The target was a cysteine hydrolase family protein from Streptococcus.

Target sequence: MTRALLVVDIQQALIDLEPTNKDTYLAKVDKAIAHFRERGEEVIFVQHTEDDRELLALNSKGWQLYAGLDVRKDDKIIRKYFNSAFRKTNLESYLKEKAIDHLVVCGMQVEYCINATLTVGFEKEINLTVLSDAVTTYDRDNMTGQAIMGFYNQTIWPNFAKVIPTDRLN

Starting nanobody, numbered sequentially along the chain: QVQLQESGGGLVQPGGSLRLSCAASGSTIINKWAGWYRQAPGKQREPVAISVNVDLTWYAEPVKGRFTISRDNAQNKVYLQMNSLKPEDTAVYYCWLKRGPFAPGSWGQGTQVTVSS

Structure prediction before any mutation:
């Protein structure tokens, strides 16, 4: 069983918008990346890409991976255009090429790209772990980001993934 | 279908103020990101201000401290108060609405702002 860390959509514009628990979230992501690096395990970055007029337009400043991330020259970067990191990307073929059958997932947003990616990965029979404190989203007018994270971590994701805090990574 | 109608643009002298308004119909702005983009002649459209909710806002660096985005969820409107206007602010300003950063957005037709002495 070979695993990789999947770091989803940690991009400059999205961090600039101050997601829930931003500093703690980024610290947990950094810890997860360092953990995988220390073990010689793969780290894969996913970069959501939009049309030229959008916030995450290709090659815009906001589209860039967050400058504070430990991104290495040889890391695989998957560009995606839909919520799931699998939809019309080479992620699945890359995982097969590397014999990776377990994804550990972190990033944003909980109710969009993270949930879509976990759901599709489950249907593809990939082993999934989500880092419950290395995911985030934003407050909404009638629901806090913390409440959204709690609902998914506690109610939705245990149905198809192992849900653990980052400090419990083996 | 979502329709966004901007108003409040016009010609103003440097140092002046304008208040842009965007009326949304066909969808509520509640639980949606709303914002203003602008496009100067010969340039790409760029974000100016984004409201994630009533308390969480983002501003592009050139407009920080001069522009204020706000929303009225009850009236389904988004506003951009523009103070201390500069010639560099001359552009067509577009209202924008989407469910979040990963969903397709809706755009208004734009309103012209011209800052000229």
């Amino acid at each position: 069983m070979t695993r990789a860390l999947l770091v989803v959509d940690i991009q400059q514009a999205l961090i600039d918008l101050e997601p829930t628990n931003k500093d703690t979230y980024l610290a947990k992501v950094d810890k997860a990346i360092a953990h995988f690096r220390e073990r010689g395990e793969e780290v894969i970055f996913v970069q959501h890409t939009e049309d030229d007029r959008e916030l995450l337009a290709l090659n815009s400043k906001g589209w860039q991976l967050y400058a504070g991330l430990d991104v290495r020259k040889d890391d695989k970067i998957i560009r995606k255009y839909f919520n799931s990191a699998f939809r019309k990307t080479n992620l699945e073929s890359y995982l097969k090429e590397k014999a990776i059958d377990h994804l550990v997932v972190c990033g944003m947003q909980v109710e969009y790209c993270i949930n879509a990616t976990l759901t599709v990965g489950f249907e593809k029979e990939i082993n999934l772990t989500v880092l419950s404190d290395a995911v985030t989203t934003y407050d909404r007018d009638n629901m806090t980001g913390q409440a959204i994270m709690g609902f998914y971590n506690q109610t939705i994701w245990p149905n198809f993934a192992k849900v653990i805090p980052t400090d419990r990574l083996n | 279908q979502v329709q966004l109608q901007e108003s409040g643009g016009g010609l103003v002298q440097p140092g002046g103020s304008l208040r842009l308004s965007c009326a949304a119909s066909g969808s509520t702005i509640i639980n949606k990101w709303a914002g203003w983009y602008r496009q100067a002649p010969g340039k790409q459209r760029e974000p100016v201000a984004i409201s994630v909710n009533v308390d969480l806002t983002w501003y592009a660096e050139p407009v920080k401290g001069r522009f204020t985005i706000s929303r009225d969820n009850a009236q389904n409107k988004v506003y951009l108060q523009m103070n201390s206007l500069k010639p560099e602010d001359t552009a067509v300003y577009y209202c924008w609405l989407k469910r979040g950063p990963f969903a397709p957005g809706s755009w208004g037709q734009g309103t012209q702002v011209t800052v000229s002495s």

All structures and binding effects here were inferred by computation, not observed in experiments.

The first candidate, W33F+R99K+P101W, was predicted to be beneficial and became the reference. In the binder's CDR3, Pro101 had only grazed the target. Trp101 lay against target Leu14, His48, Leu55, Leu56 and Tyr112, and hydrogen-bonded to Gln109 and, through its backbone, to His48. CDR1 Phe33 kept the old tryptophan's contacts with target Leu17, Leu55 and Tyr138, while Lys99 remained marginal. Filling a largely hydrophobic site with Trp101 plausibly helped, although it was not tested alone.

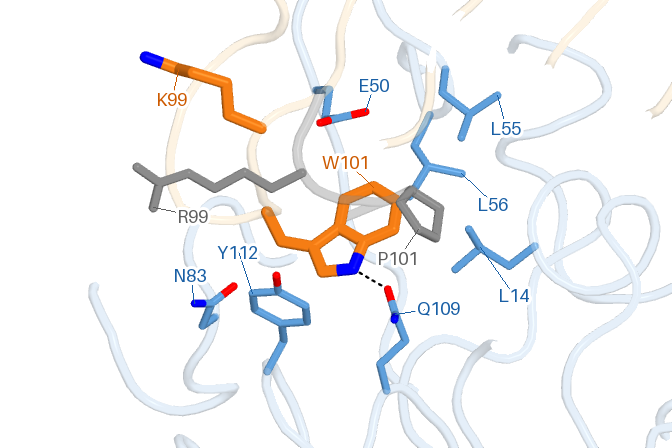
P101W and R99K are shown near target Leu14, Leu55, Gln109 and Tyr112, with old side chains gray, new ones orange and target residues blue. These views use one predicted model apiece and draw its polar contacts as dashes; the text counts only contacts that most of the models share.

F33A+N53M+K98P was predicted to be severely harmful, and the binder could not be placed reliably. The edits removed the Phe33 ring, the CDR2 Asn53 amide that hydrogen-bonded to the backbone of target Asp139, and the CDR3 Lys98 charge that paired with target Glu50 and Glu54. Any of these losses could have mattered.

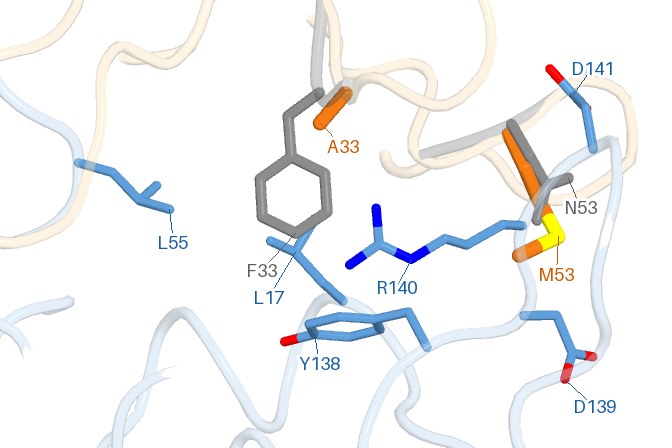
N53M and F33A are shown with target Leu17, Leu55, Tyr138 and Asp139.

For V52P+N53P+V54T, the prediction was strongly deleterious, with no dependable binding mode. In the reference, this CDR2 stretch touched target Leu17 and Tyr138 through Val52 and hydrogen-bonded to Asp139 and Asp141 through Asn53 and the Val54 backbone. Consecutive prolines restrict a backbone and may have distorted the loop.

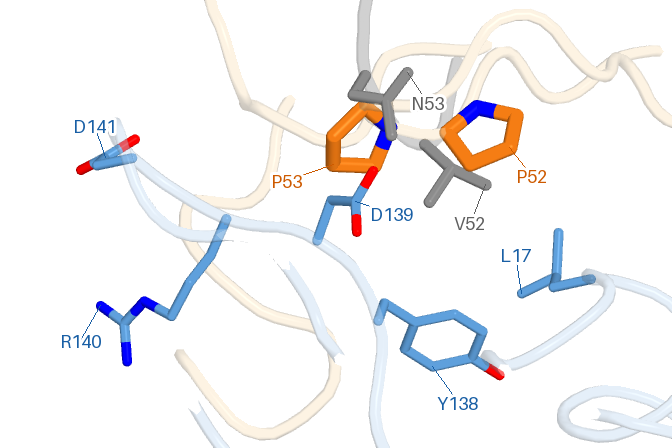
V52P and N53P are shown with target Leu17, Tyr138, Asp139 and Asp141.

N53H+K98H+W101Y was predicted to be harmful. Binder His53 touched target Asp139 without the former hydrogen bond, and His98, shorter than lysine and mostly uncharged, lost the salt bridges. Tyr101 reached only target Asn83 and Tyr112, giving up the leucine contacts and hydrogen bonds of the larger indole. The blame could not be divided among them.

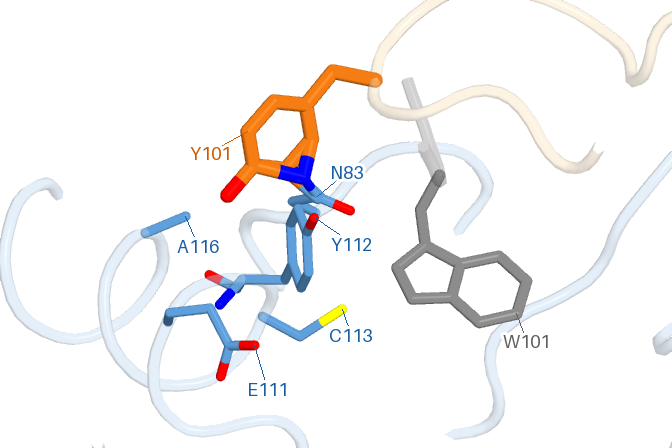
W101Y is shown with target Asn83, Tyr112 and Cys113.

W96V+K98N was predicted to be deleterious. Trp96 in CDR3 had rested against target Leu55, and Lys98 had paired with target Glu50 and Glu54; neither smaller replacement kept a stable contact. Binder Lys99 took over the salt bridges, but a neighboring charge apparently could not make up for the combined losses.

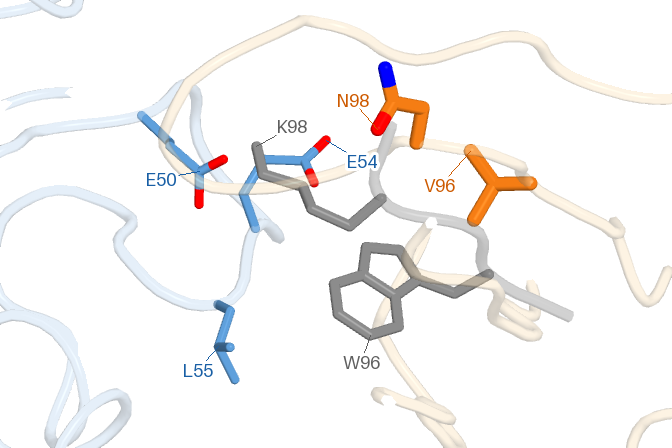
K98N and W96V are shown with target Glu50, Glu54 and Leu55.

On its own, I50G was predicted to be very harmful, leaving the complex without a trustworthy pose. Ile50, at the start of CDR2, had touched target Leu17. Glycine removes that hydrophobic side chain and loosens the backbone, so both the contact and the loop's support may have suffered.

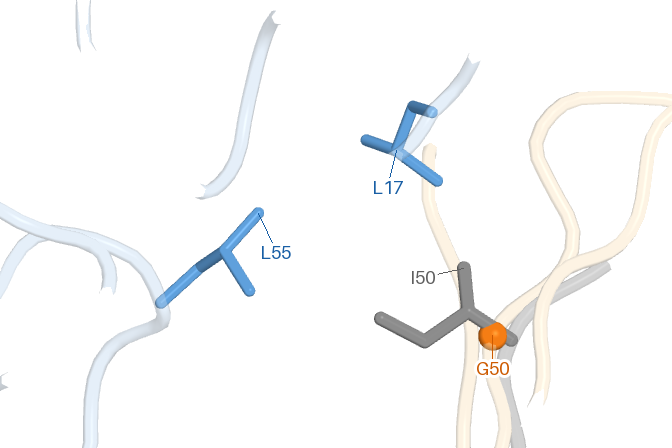
I50G is shown with target Leu17 and Leu55.

The candidate N31E+N53Y+K98T was predicted to be highly deleterious, and its placement was uncertain. CDR1 Asn31 had hydrogen-bonded along the target loop of Arg140, Asp141 and Asn142. Glutamate there might have been repelled by Asp141, but the binder also lost its Asn53 amide and Lys98 charge.

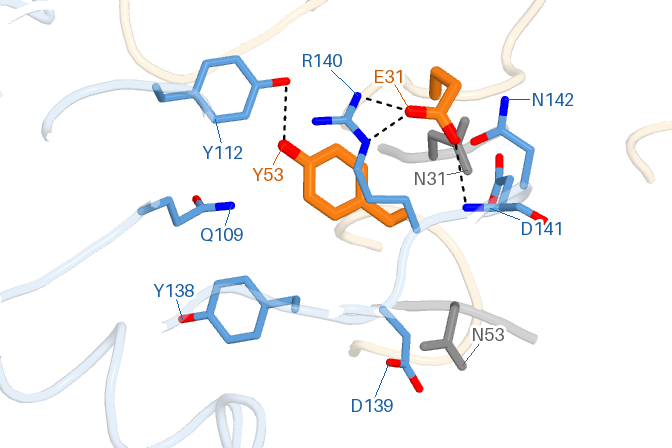
N31E and N53Y are shown with target Asp139, Arg140, Asp141 and Asn142.

F33Y+W96R was predicted to be neutral, so the reference stayed. Binder Tyr33 exchanged phenylalanine's hydrophobic contacts for a hydrogen bond to target Gln109. Arg96 gave up target Leu55 for a salt bridge with Glu54, which framework Tyr37 also engaged. The polar gains seemed roughly to offset the lost packing.

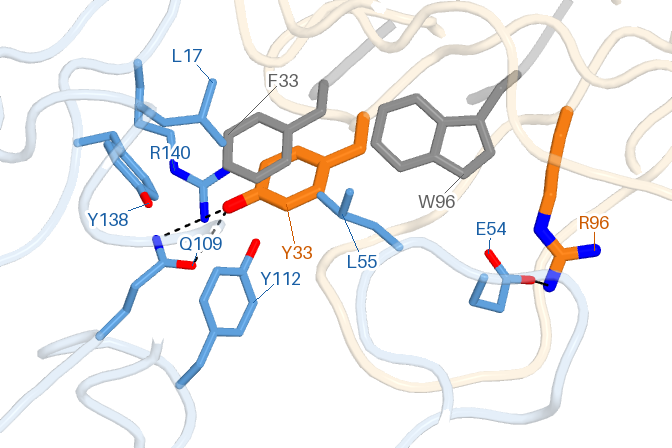
F33Y and W96R are shown with target Leu17, Glu54, Leu55 and Gln109.

The single edit N31V was predicted to be severely harmful, yielding no credible pose. Valine is close to asparagine in size but cannot make its side-chain hydrogen bonds to target Asn142 and the Asp141 backbone. Together with the glutamate candidate, this suggested that the site favored a small, neutral amide.

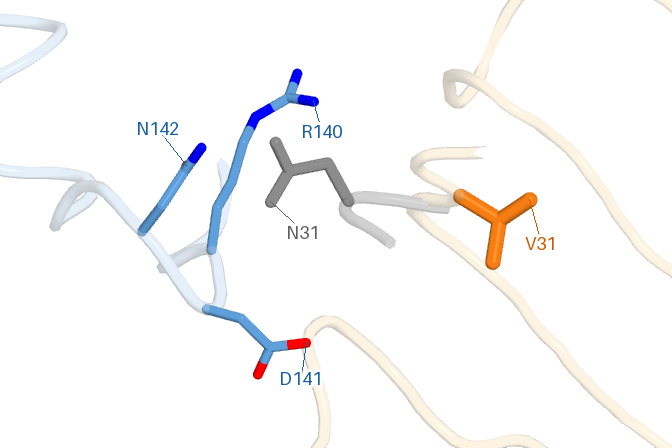
N31V is shown with target Arg140, Asp141 and Asn142.

T57Q was predicted to be helpful and was carried forward. Neither threonine nor glutamine at this CDR2 position touched the target consistently, and binder Asn31 even lost its hydrogen bond to the backbone of target Asp141. The contacts did not explain the gain.

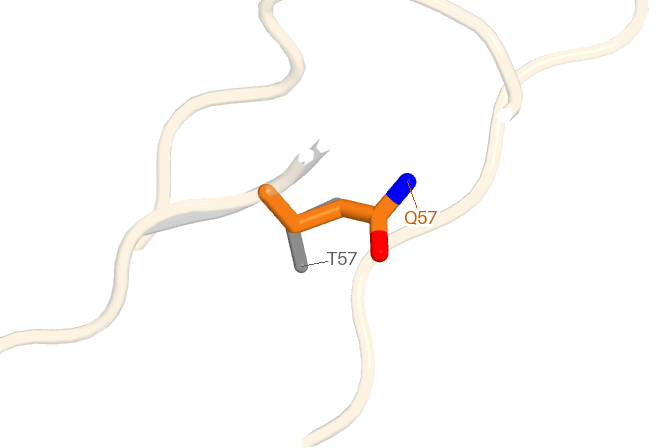
T57Q is shown with no target residue close enough to draw.

With V52I, the predicted effect was deleterious. Binder Val52 had touched both target Leu17 and Tyr138, whereas Ile52 kept only Leu17. Binder Asn31 gained hydrogen bonds, but Val54 and Leu56 lost their packing against target Asp141 and Glu18, respectively. The extra carbon may have nudged CDR2 out of a snug fit.

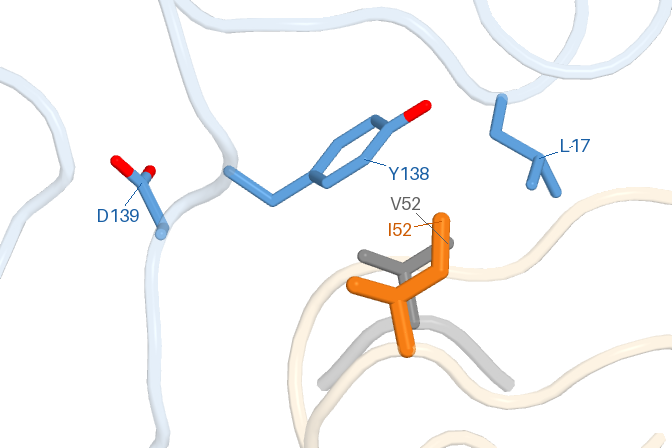
V52I is shown with target Leu17, Tyr138 and Asp139.

G105S was predicted to be beneficial and joined the reference. The CDR3 glycine had hydrogen-bonded to target Glu54 through its backbone alone. Serine kept that bond and added one from its hydroxyl, a good partner for a carboxylate. Framework Arg45 and Trp107 also settled against target Arg53, and Phe33 regained target Leu55, suggesting a closer fit.

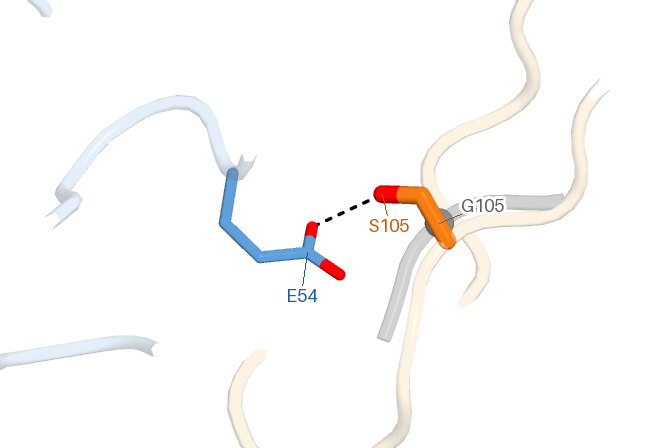
G105S is shown with target Glu54.

K99E+F102M was predicted to be helpful, and both CDR3 edits were kept. Binder position 99 had no persistent target contact with either charge. Phe102 had touched target Phe82, while Met102 reached Asn83 as well. Flexible methionine may have followed this surface better, though an indirect effect of the charge reversal could not be excluded.

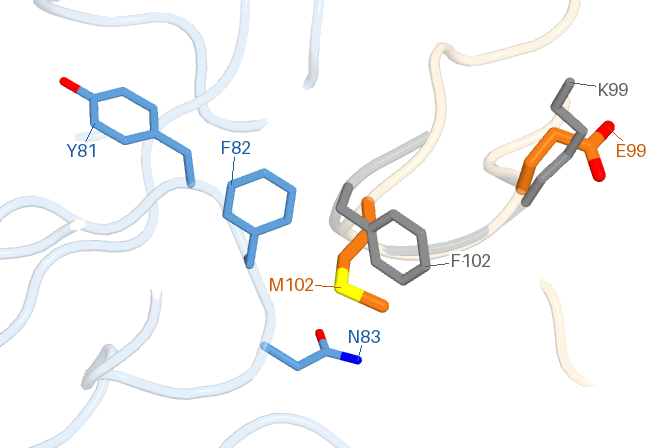
F102M and K99E are shown with target Tyr81, Phe82 and Asn83.

F33W, which restored the starting residue, was predicted to be harmful. Binder Trp33 kept target Leu17, Leu55 and Tyr138 and added Leu14, and polar contacts with target Asp141 increased. However, binder Trp101 lost target Leu55, and binder Val54 and Leu56 also lost packing. The bigger ring may have crowded its neighbors, showing that added contacts need not improve a design.

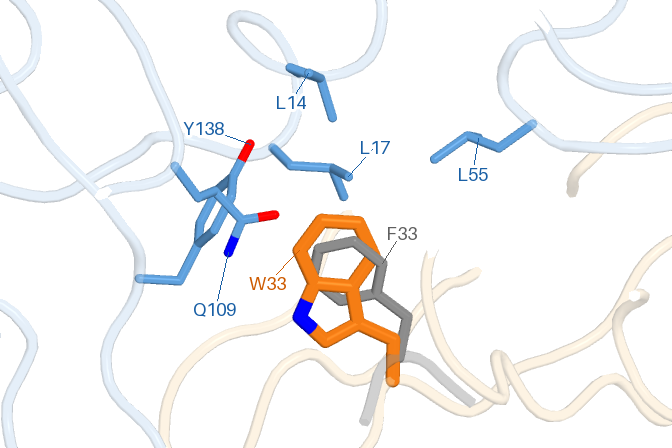
F33W is shown with target Leu14, Leu17, Leu55 and Tyr138.

N53G+L56I+W58E, all in CDR2, was predicted to be deleterious. The binder adopted a different pose, in which Gly53 no longer hydrogen-bonded to target Asp139. Ile56 moved from target Glu18 to Gln12, Asp16 and Lys61, while Glu58 met target Leu55 and the Lys61 backbone. Replacing Trp58, which had covered target Asp16 and Leu17, with an acid may have encouraged the shift, but no edit was isolated.

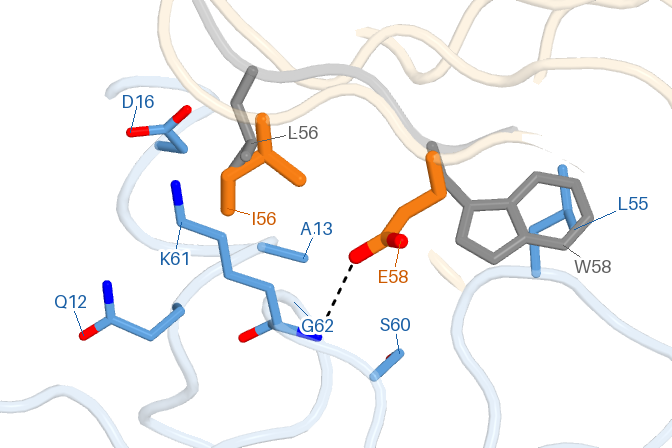
L56I and W58E are shown with target Gln12, Asp16, Leu55 and Lys61.

The best design was therefore the reference carrying W33F+T57Q+R99E+P101W+F102M+G105S. It was predicted to be a large improvement on the start, with a confidently modelled interface.

Final sequence: QVQLQESGGGLVQPGGSLRLSCAASGSTIINKFAGWYRQAPGKQREPVAISVNVDLQWYAEPVKGRFTISRDNAQNKVYLQMNSLKPEDTAVYYCWLKEGWMAPSSWGQGTQVTVSS

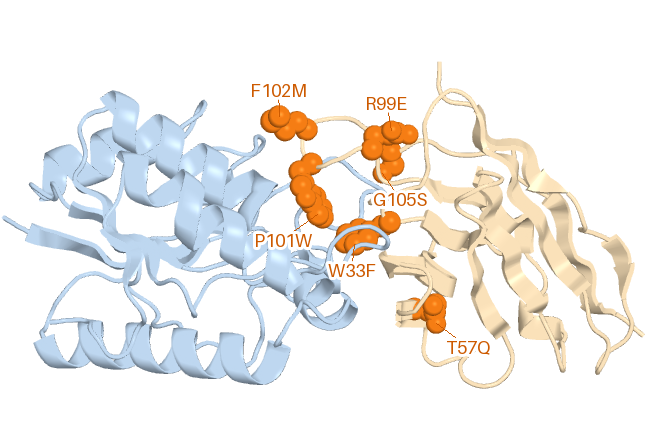
The final complex is shown with the target pale blue, the binder pale orange and side chains that differ from the start as orange spheres.

Against this target, the predictions favored hydrophobic side chains of well-matched size. Tryptophan at binder position 101 filled the site around target Leu14, His48, Leu55 and Tyr112. Binder Phe33, Ile50, Val52 and Trp58 gathered around target Leu17, and Met102 suited target Phe82 and Asn83.

They also favored specific polar partners: binder Asn31 for target Arg140 and Asn142, binder Asn53 for the Asp139 backbone, and the charge of Lys98 and hydroxyl of Ser105 for the acidic patch of target Glu50 and Glu54. Support for Asn53, Trp58, Lys98, Trp101 and Met102 came only from combined edits, so it was less certain.

The clearest changes to avoid, by these predictions, were removing the side chain at binder position 50, making position 31 hydrophobic, and enlarging Val52 or Phe33 to isoleucine or tryptophan, respectively. Candidates that put prolines into CDR2 or replaced Asn53 or Lys98 were also consistently disfavored.